Interviewer: How does a small protein grip a surface that mixes glutamates, glycine-rich loops and a few greasy side chains? That is the problem at this site on a UspA domain-containing protein from Actinomycetes.

The target sequence: MAVMVWINPAAAWESAVDAVAGMAFEEIVLLLVTEGGGAAAPDTLTGLLGPAGHEPGEAFAGVEEEQAAALFDEAEARMGRPVRRLWERGVPEHEVVTAASGADLLVCVRDGAPGLPGPDSLGPATRFVVDHAPCGVLLVWPGDRSPRGEG

The starting binder, an 88-residue minibinder: GVYRFSLNGLTLIMRLTDDTVDISFSLRYSASAARYALRTLKRLARKIREAFGIDVDFEYDERTRTLIGRWRDRRGRPRTHTHRVPRQ

Structure prediction before any mutation:
Amino acid sequence: MAVMVWINPAAAWESAVDAVAGMAFEEIVLLLVTEGGGAAAPDTLTGLLGPAGHEPGEAFAGVEEEQAAALFDEAEARMGRPVRRLWERGVPEHEVVTAASGADLLVCVRDGAPGLPGPDSLGPATRFVVDHAPCGVLLVWPGDRSPRGEG
Amino acid sequence: GVYRFSLNGLTLIMRLTDDTVDISFSLRYSASAARYALRTLKRLARKIREAFGIDVDFEYDERTRTLIGRWRDRRGRPRTHTHRVPRQ
Repeated sequence: MAVMVWINPAAAWESAVDAVAGMAFEEIVLLLVTEGGGAAAPDTLTGLLGPAGHEPGEAFAGVEEEQAAALFDEAEARMGRPVRRLWERGVPEHEVVTAASGADLLVCVRDGAPGLPGPDSLGPATRFVVDHAPCGVLLVWPGDRSPRGEG
Repeated sequence: GVYRFSLNGLTLIMRLTDDTVDISFSLRYSASAARYALRTLKRLARKIREAFGIDVDFEYDERTRTLIGRWRDRRGRPRTHTHRVPRQ
């Protein structure tokens, strides 16, 4: 069946990859959600001037794409097996829940207070995802912050 | 001119005149996002150098949870901006 691994840039996503890299799944989907980015509204771009006349979007063109590509490359290399890349733009917790409808299992990393179980172990976006995901959720500790202390 | 970039809670604003360079940045998220934010800042530093000839050095001090940018303006004066992120 299909597993979706949330490559959360605000968390230790490496731990989510490690948790499932050795498991038998038919399909592995790496999900990245980006919020914002280099794109600017046309009205905003036409109102900005630089010393060389550069448009703001032109000067920073490609940064979001380069960051996404690098993160996907790193995650795929770490996974060490074929993956499908899924890149969504929007509010992270909303897009993750929507994307998870296409998966049997969603893997999330605890991104709250380091090494402390309980309500503070999850950030608000991750809490929302865990509460609303339409599939099973595998929730993992960051590798170096687990209460068990095992590597 | 004024140049703005936002990605995943990181915002950078650069204000350029003939002889001034002002860079400011902030991260809406907590320290768990600082590593990724620093990587974004380093990519922006390359674009800033390519487009404007300005060298900006970005780093993150984990002890103080502070993102730091250092550069020189067009007259060679050293400039700094810092942003402390919440522990959360």

Designer: The binder meets it mainly with its first strand, first helix and nearby loops. Every structure and binding change here is computed, not measured.

Interviewer: What verdict would you give L7F+L44F?

Designer: Unfavourable; predicted binding drops sharply. The binder's Leu7 rests on the target's Thr34, Glu64 and Gln67, and its Leu44 on the target's Phe60 and Val63. With both phenylalanines, no reliable complex emerges. The rings may be too bulky, but neither can be blamed individually.

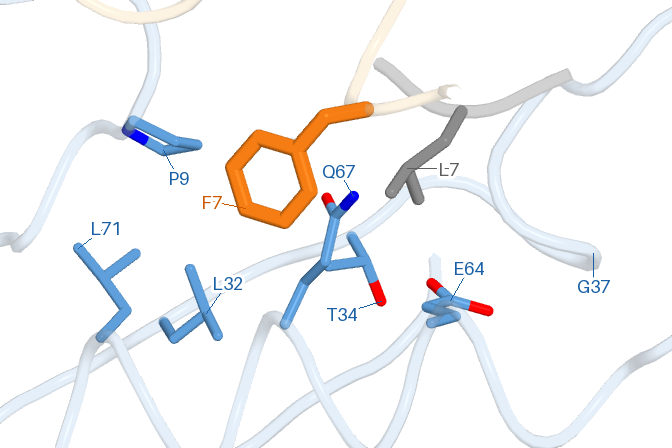
L7F near target Thr34, Glu64 and Gln67, with the old side chain gray, the new one orange and target residues blue. Only one of the repeated predictions is pictured each time, with dashes for its possible hydrogen bonds; the description keeps to bonds found in a majority of the models.

Interviewer: Does L7R+A51I bind more strongly than the starting design?

Designer: No, predicted binding weakens greatly. Binder Arg7 forms a salt bridge with target Glu64, but gives up Thr34 and Gln67 and approaches the target's like-charged Arg89. The binder's Asn8 loses its backbone pairing with target Glu35. On the helix, Ile51 touches target Ala59 as alanine does, so I suspect the arginine.

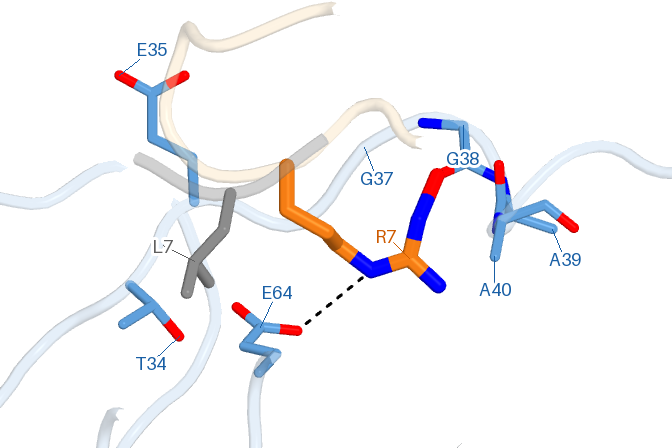
L7R with target Thr34, Glu35 and Glu64.

Interviewer: Does Q88Y make it bind better?

Designer: Yes, predicted binding goes up. The binder's terminal Gln88 only grazes the target's Gly112 and Ala113, whereas tyrosine lies against both and Pro114. A flat ring plausibly suits that loop of small residues and proline. Although binder Arg35 loses its salt bridge to target Glu14, this becomes the best design so far.

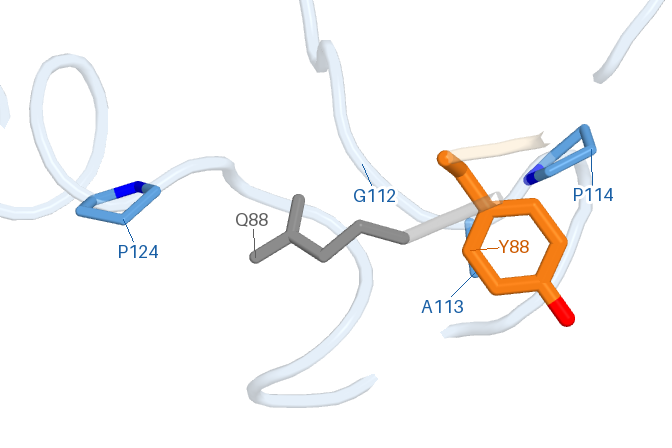
Q88Y with target Gly112, Ala113 and Pro114.

Interviewer: What's the verdict on F5M+R35T+R46E?

Designer: Unfavourable, with much weaker binding predicted. Phe5, on the binder's first strand, covers target Gly38, Ala39, Phe60 and Val63; methionine keeps only the last two. The strand also loses backbone hydrogen bonds to the target. Neither helix arginine has a firm contact to lose here, which points tentatively to the missing ring.

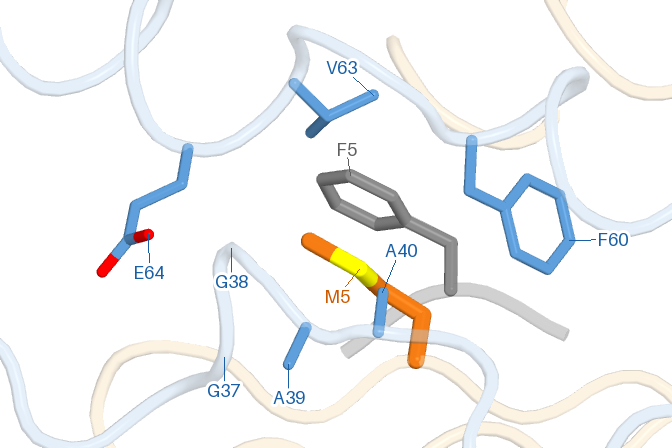
F5M with target Gly38, Ala39, Phe60 and Val63.

Interviewer: Does V2I+L7S+N8H represent an improvement?

Designer: No, a large predicted regression. Binder Ser7 hydrogen-bonds to target Glu64 but lacks leucine's packing. In the next loop, His8 leans on target Pro9 and Thr34, without asparagine's hydrogen bonds to the Glu35 backbone. Binder position 2 stays peripheral. Either of the other substitutions could loosen the strand.

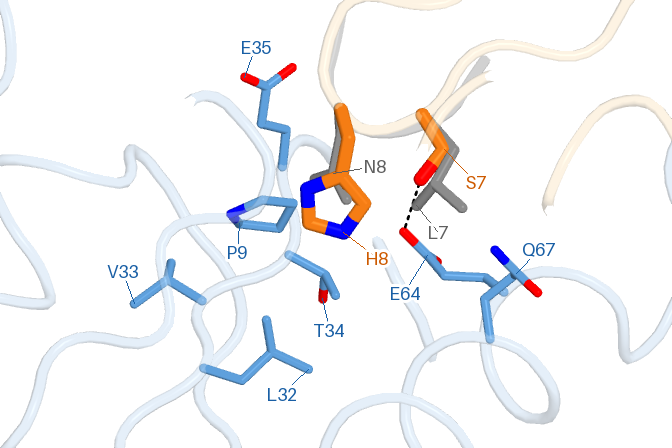
L7S+N8H with target Pro9, Thr34, Glu35 and Glu64.

Interviewer: How would you judge L7R+Y88F?

Designer: Unfavourable; computed binding falls steeply. Binder Phe88 preserves tyrosine's contacts, while Arg7 again trades broad packing for a salt bridge to target Glu64. Backbone bonds to target Glu35 and Gly38 disappear. The charge pair apparently cannot replace leucine's fit.

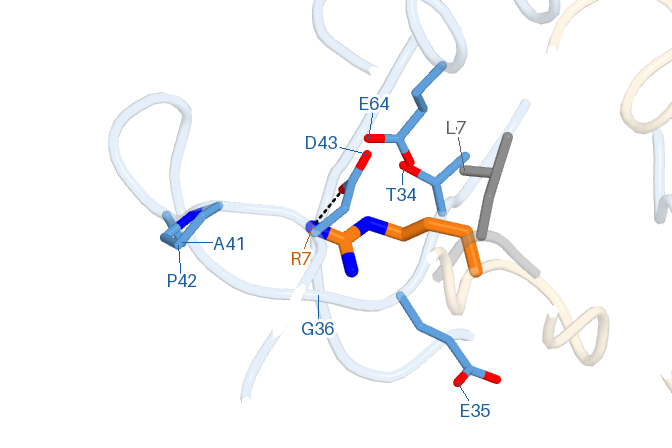
L7R with target Thr34, Glu35 and Glu64.

Interviewer: Does F5R bring stronger binding than the best design so far?

Designer: No, predicted binding is far weaker. The binder gives up its ring against target Phe60 and Val63, and the complex can no longer be placed with confidence. Burying a charge on that nonpolar patch is probably costly.

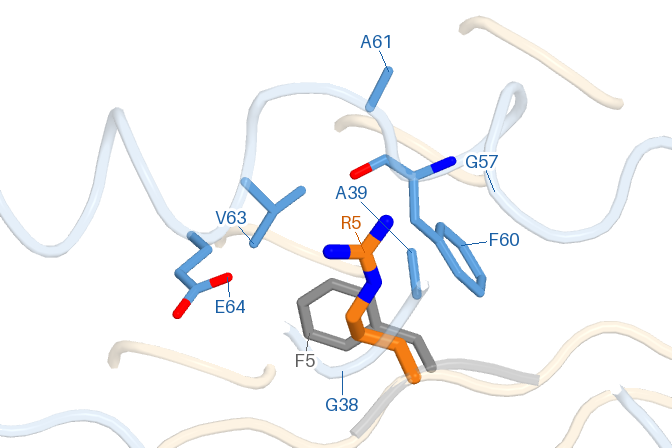
F5R with target Phe60, Val63 and Glu64.

Interviewer: Does Y36I help it bind?

Designer: No, it is predicted to bind much worse. From the binder's helix, Tyr36 spans target Pro9, Gln67 and Leu71. Isoleucine misses Gln67, and the strand's backbone bond to target Gly38 also goes. Being hydrophobic seems insufficient without the ring's reach.

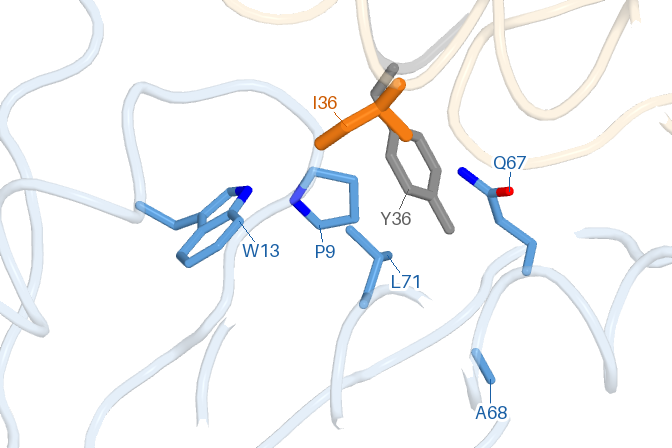
Y36I with target Pro9, Gln67 and Leu71.

Interviewer: And the verdict on S6R+S32D+T40V?

Designer: Favourable: predicted binding improves. Binder Arg6 keeps serine's backbone bond to target Gly38. On the helix, Asp32 exchanges a hydrogen bond to target Ala10's backbone for contact with Ala11 and a salt bridge to Arg145. Binder Val40 packs against target Gln67, where threonine makes a hydrogen bond. Binder Asn8 also gains a bond to target Val33's backbone, while Tyr29 loses one to target Glu35. The credit cannot be divided, and all three substitutions carry forward.

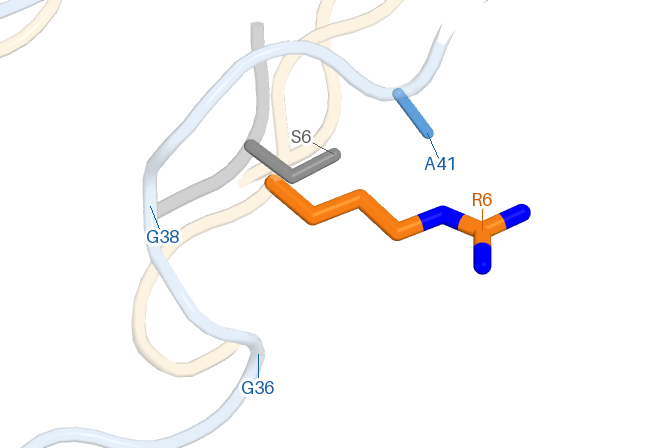
S6R with target Gly36, Gly38 and Ala41.

Interviewer: Is V40N an improvement?

Designer: No, a major predicted setback. Asparagine still touches target Gln67, but the binder's Tyr36 shifts from Gln67 to target Trp13, and its Arg43 loses a hydrogen bond to Gln67. Even with a new bond from binder Asn8 to that glutamine, the arrangement seems better served by compact, branched valine.

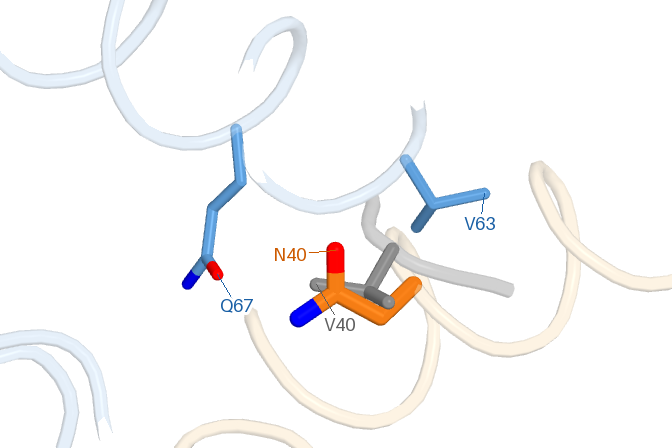
V40N with target Val63 and Gln67.

Interviewer: What verdict does R43L+F52S get?

Designer: Unfavourable; predicted binding goes down. The binder's helical Arg43 makes a salt bridge to target Glu66 and a hydrogen bond to Gln67. Leucine packs there and on Val63, but can form neither bond. Binder Ser52 loses phenylalanine's contact with target Ala59, and binder Ile48 leaves Phe60. Both polar and nonpolar losses may contribute.

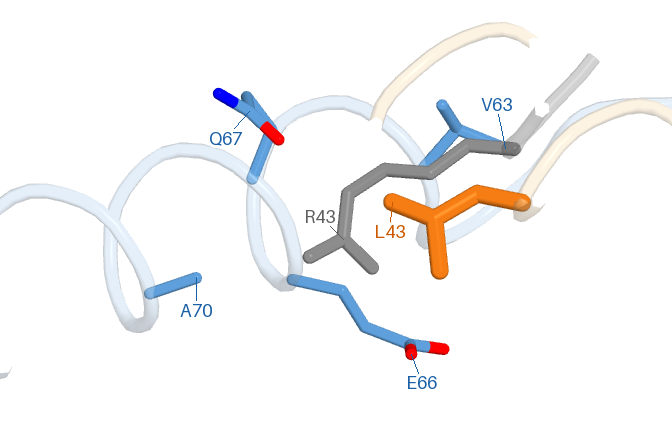
R43L with target Val63, Glu66 and Gln67.

Interviewer: Does G1N strengthen binding?

Designer: No; predicted binding about matches the best design so far. Neither residue at the binder's N-terminus holds a lasting target contact, so glycine stays.

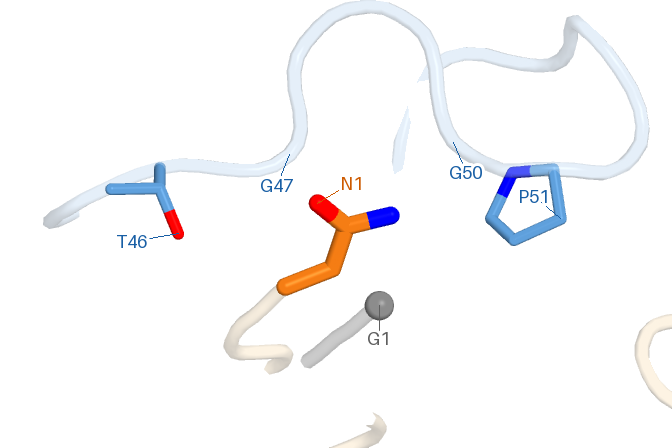
G1N with target Thr46, Gly50 and Pro51.

Interviewer: Does L7D make it bind better?

Designer: No, it binds far worse in the prediction. Binder Asp7 loses target Thr34 and puts a negative charge beside Glu64, while binder Asn8 loses its backbone pairing with Glu35. Repulsion probably contributes, but every replacement here accompanies a large drop, suggesting that leucine's shape matters beyond charge.

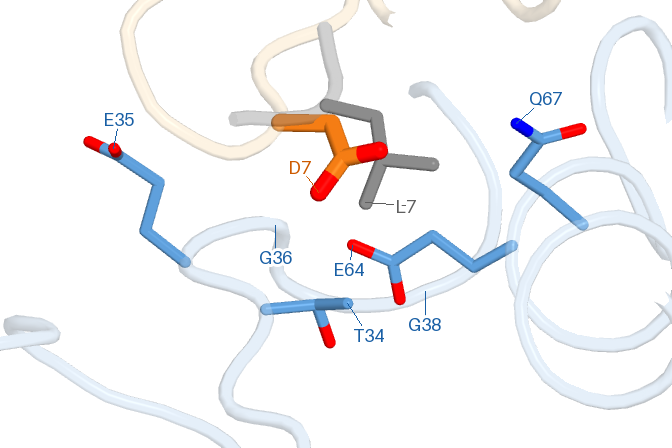
L7D with target Thr34, Glu35 and Glu64.

Interviewer: What's the verdict on V40L+R43I?

Designer: Unfavourable, with weaker predicted binding. Binder Leu40 still touches target Gln67, and Ile43 packs against Val63, Glu66 and Gln67. But arginine's polar bonds vanish, as does the salt bridge from binder Lys47 to target Glu66. That glutamate probably needs its positive partners, though the larger residue at 40 could also matter.

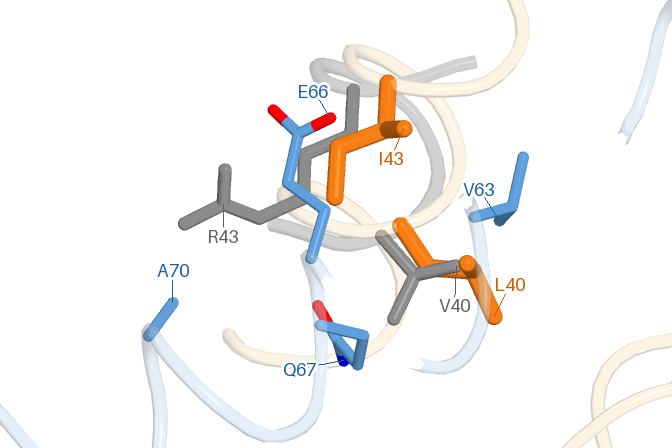
V40L+R43I with target Val63, Glu66 and Gln67.

Interviewer: Does V2E+V40L+R43I represent an improvement?

Designer: No, a severe predicted regression. The same helix bonds are lost, and binder Leu7 also leaves target Thr34. V2E is the only difference from the previous round, so it appears to add harm in this background. Binder Glu2 merely brushes target Leu49, Gly50 and Pro51, which does little to explain why.

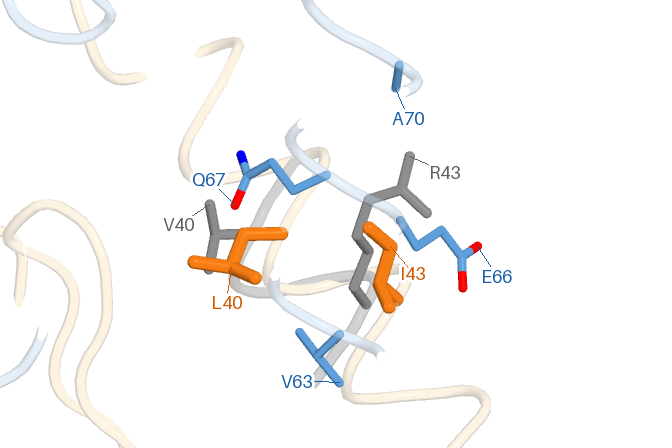
V40L+R43I with target Val63, Glu66 and Gln67.

Interviewer: How would you rate L12F+R39D?

Designer: Favourable; predicted binding rises. On the binder's second strand, Leu12 has no stable target contact, whereas phenylalanine reaches target Phe60. On the helix, Asp39 surrenders arginine's salt bridge to target Glu74 and only skims Gln67, and binder Tyr36 loses target Leu71. The added aromatic packing may outweigh those losses, but neither substitution appears alone. Both enter the best design so far.

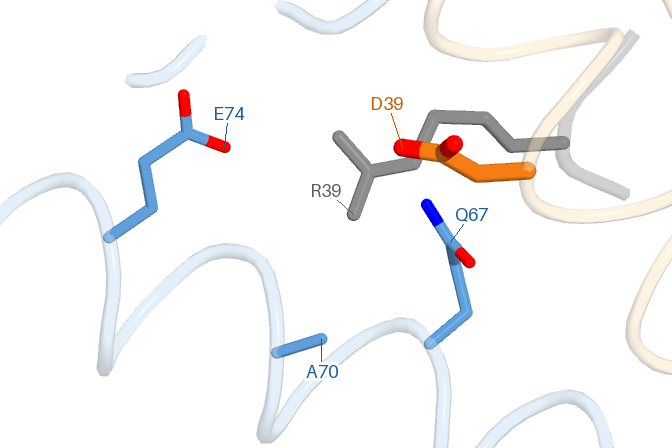
R39D with target Gln67, Ala70 and Glu74.

Interviewer: Does S30W+R35V bring about stronger binding?

Designer: No, predicted binding weakens a great deal. Trp30, in a binder loop, adds a contact with target Asp111 that serine lacks. However, binder Arg35 now bridges target Glu14 and Glu74, and valine reaches neither. Losing those charge pairs is a plausible cause, though the bulky tryptophan may share responsibility.

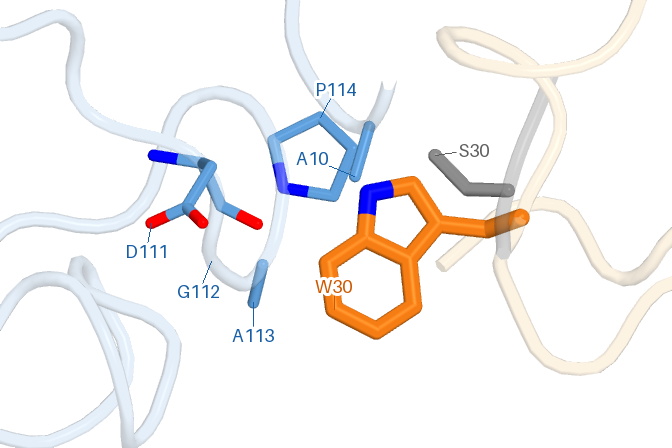
S30W with target Ala10, Asp111 and Pro114.

Interviewer: Does R28K improve binding?

Designer: No, predicted binding stays about the same. This binder loop position pairs with target Glu35 in the starting design, but now neither arginine nor lysine holds a contact. Arginine stays.

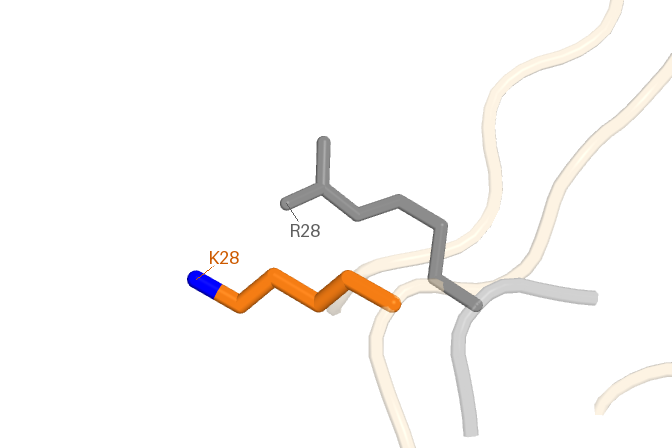
R28K, with no target residue near enough to be drawn.

Interviewer: Which design is best overall?

Designer: The one carrying S6R+L12F+S32D+R39D+T40V+Q88Y. Its predicted binding is far better than the start's, and its interface is modelled with confidence.

Its sequence: GVYRFRLNGLTFIMRLTDDTVDISFSLRYSADAARYALDVLKRLARKIREAFGIDVDFEYDERTRTLIGRWRDRRGRPRTHTHRVPRY

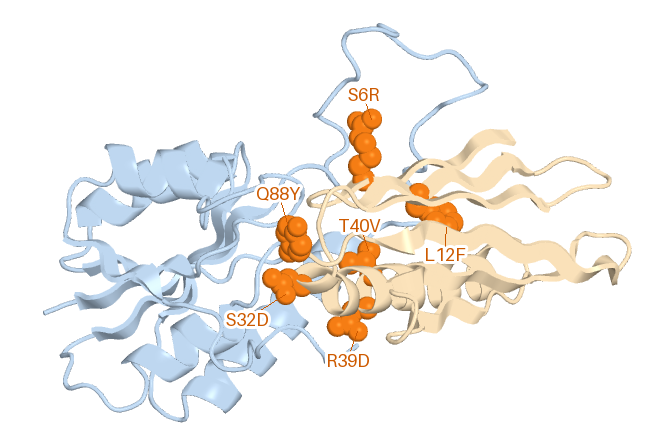
The final complex, with the target pale blue, the binder pale orange and side chains that differ from the start as orange spheres.

Interviewer: So what does this target want from a binder?

Designer: The predictions favour a nonpolar cluster around target Phe60 and Val63, built from the binder's Tyr3, Phe5, Phe12, Leu44 and Ile48. Beside it, they favour leucine at binder position 7 against target Thr34, Glu64 and Gln67, with Asn8 and the first strand hydrogen-bonding to the target's loop backbone.

On the binder's helix, they favour a ring at 36 and compact valine at 40, both against target Gln67. Positive side chains belong at the edges: binder Arg43 and Lys47 for target Glu66, and Arg35 for Glu14 and Glu74. An aromatic residue at binder position 88 adds a hold near target Ala113.

They argue against charges at binder positions 5 and 7, isoleucine at 36 and asparagine at 40, and, less directly, against nonpolar replacements for Arg35 and Arg43. A new salt bridge is unlikely to pay if it costs close packing and backbone hydrogen bonds.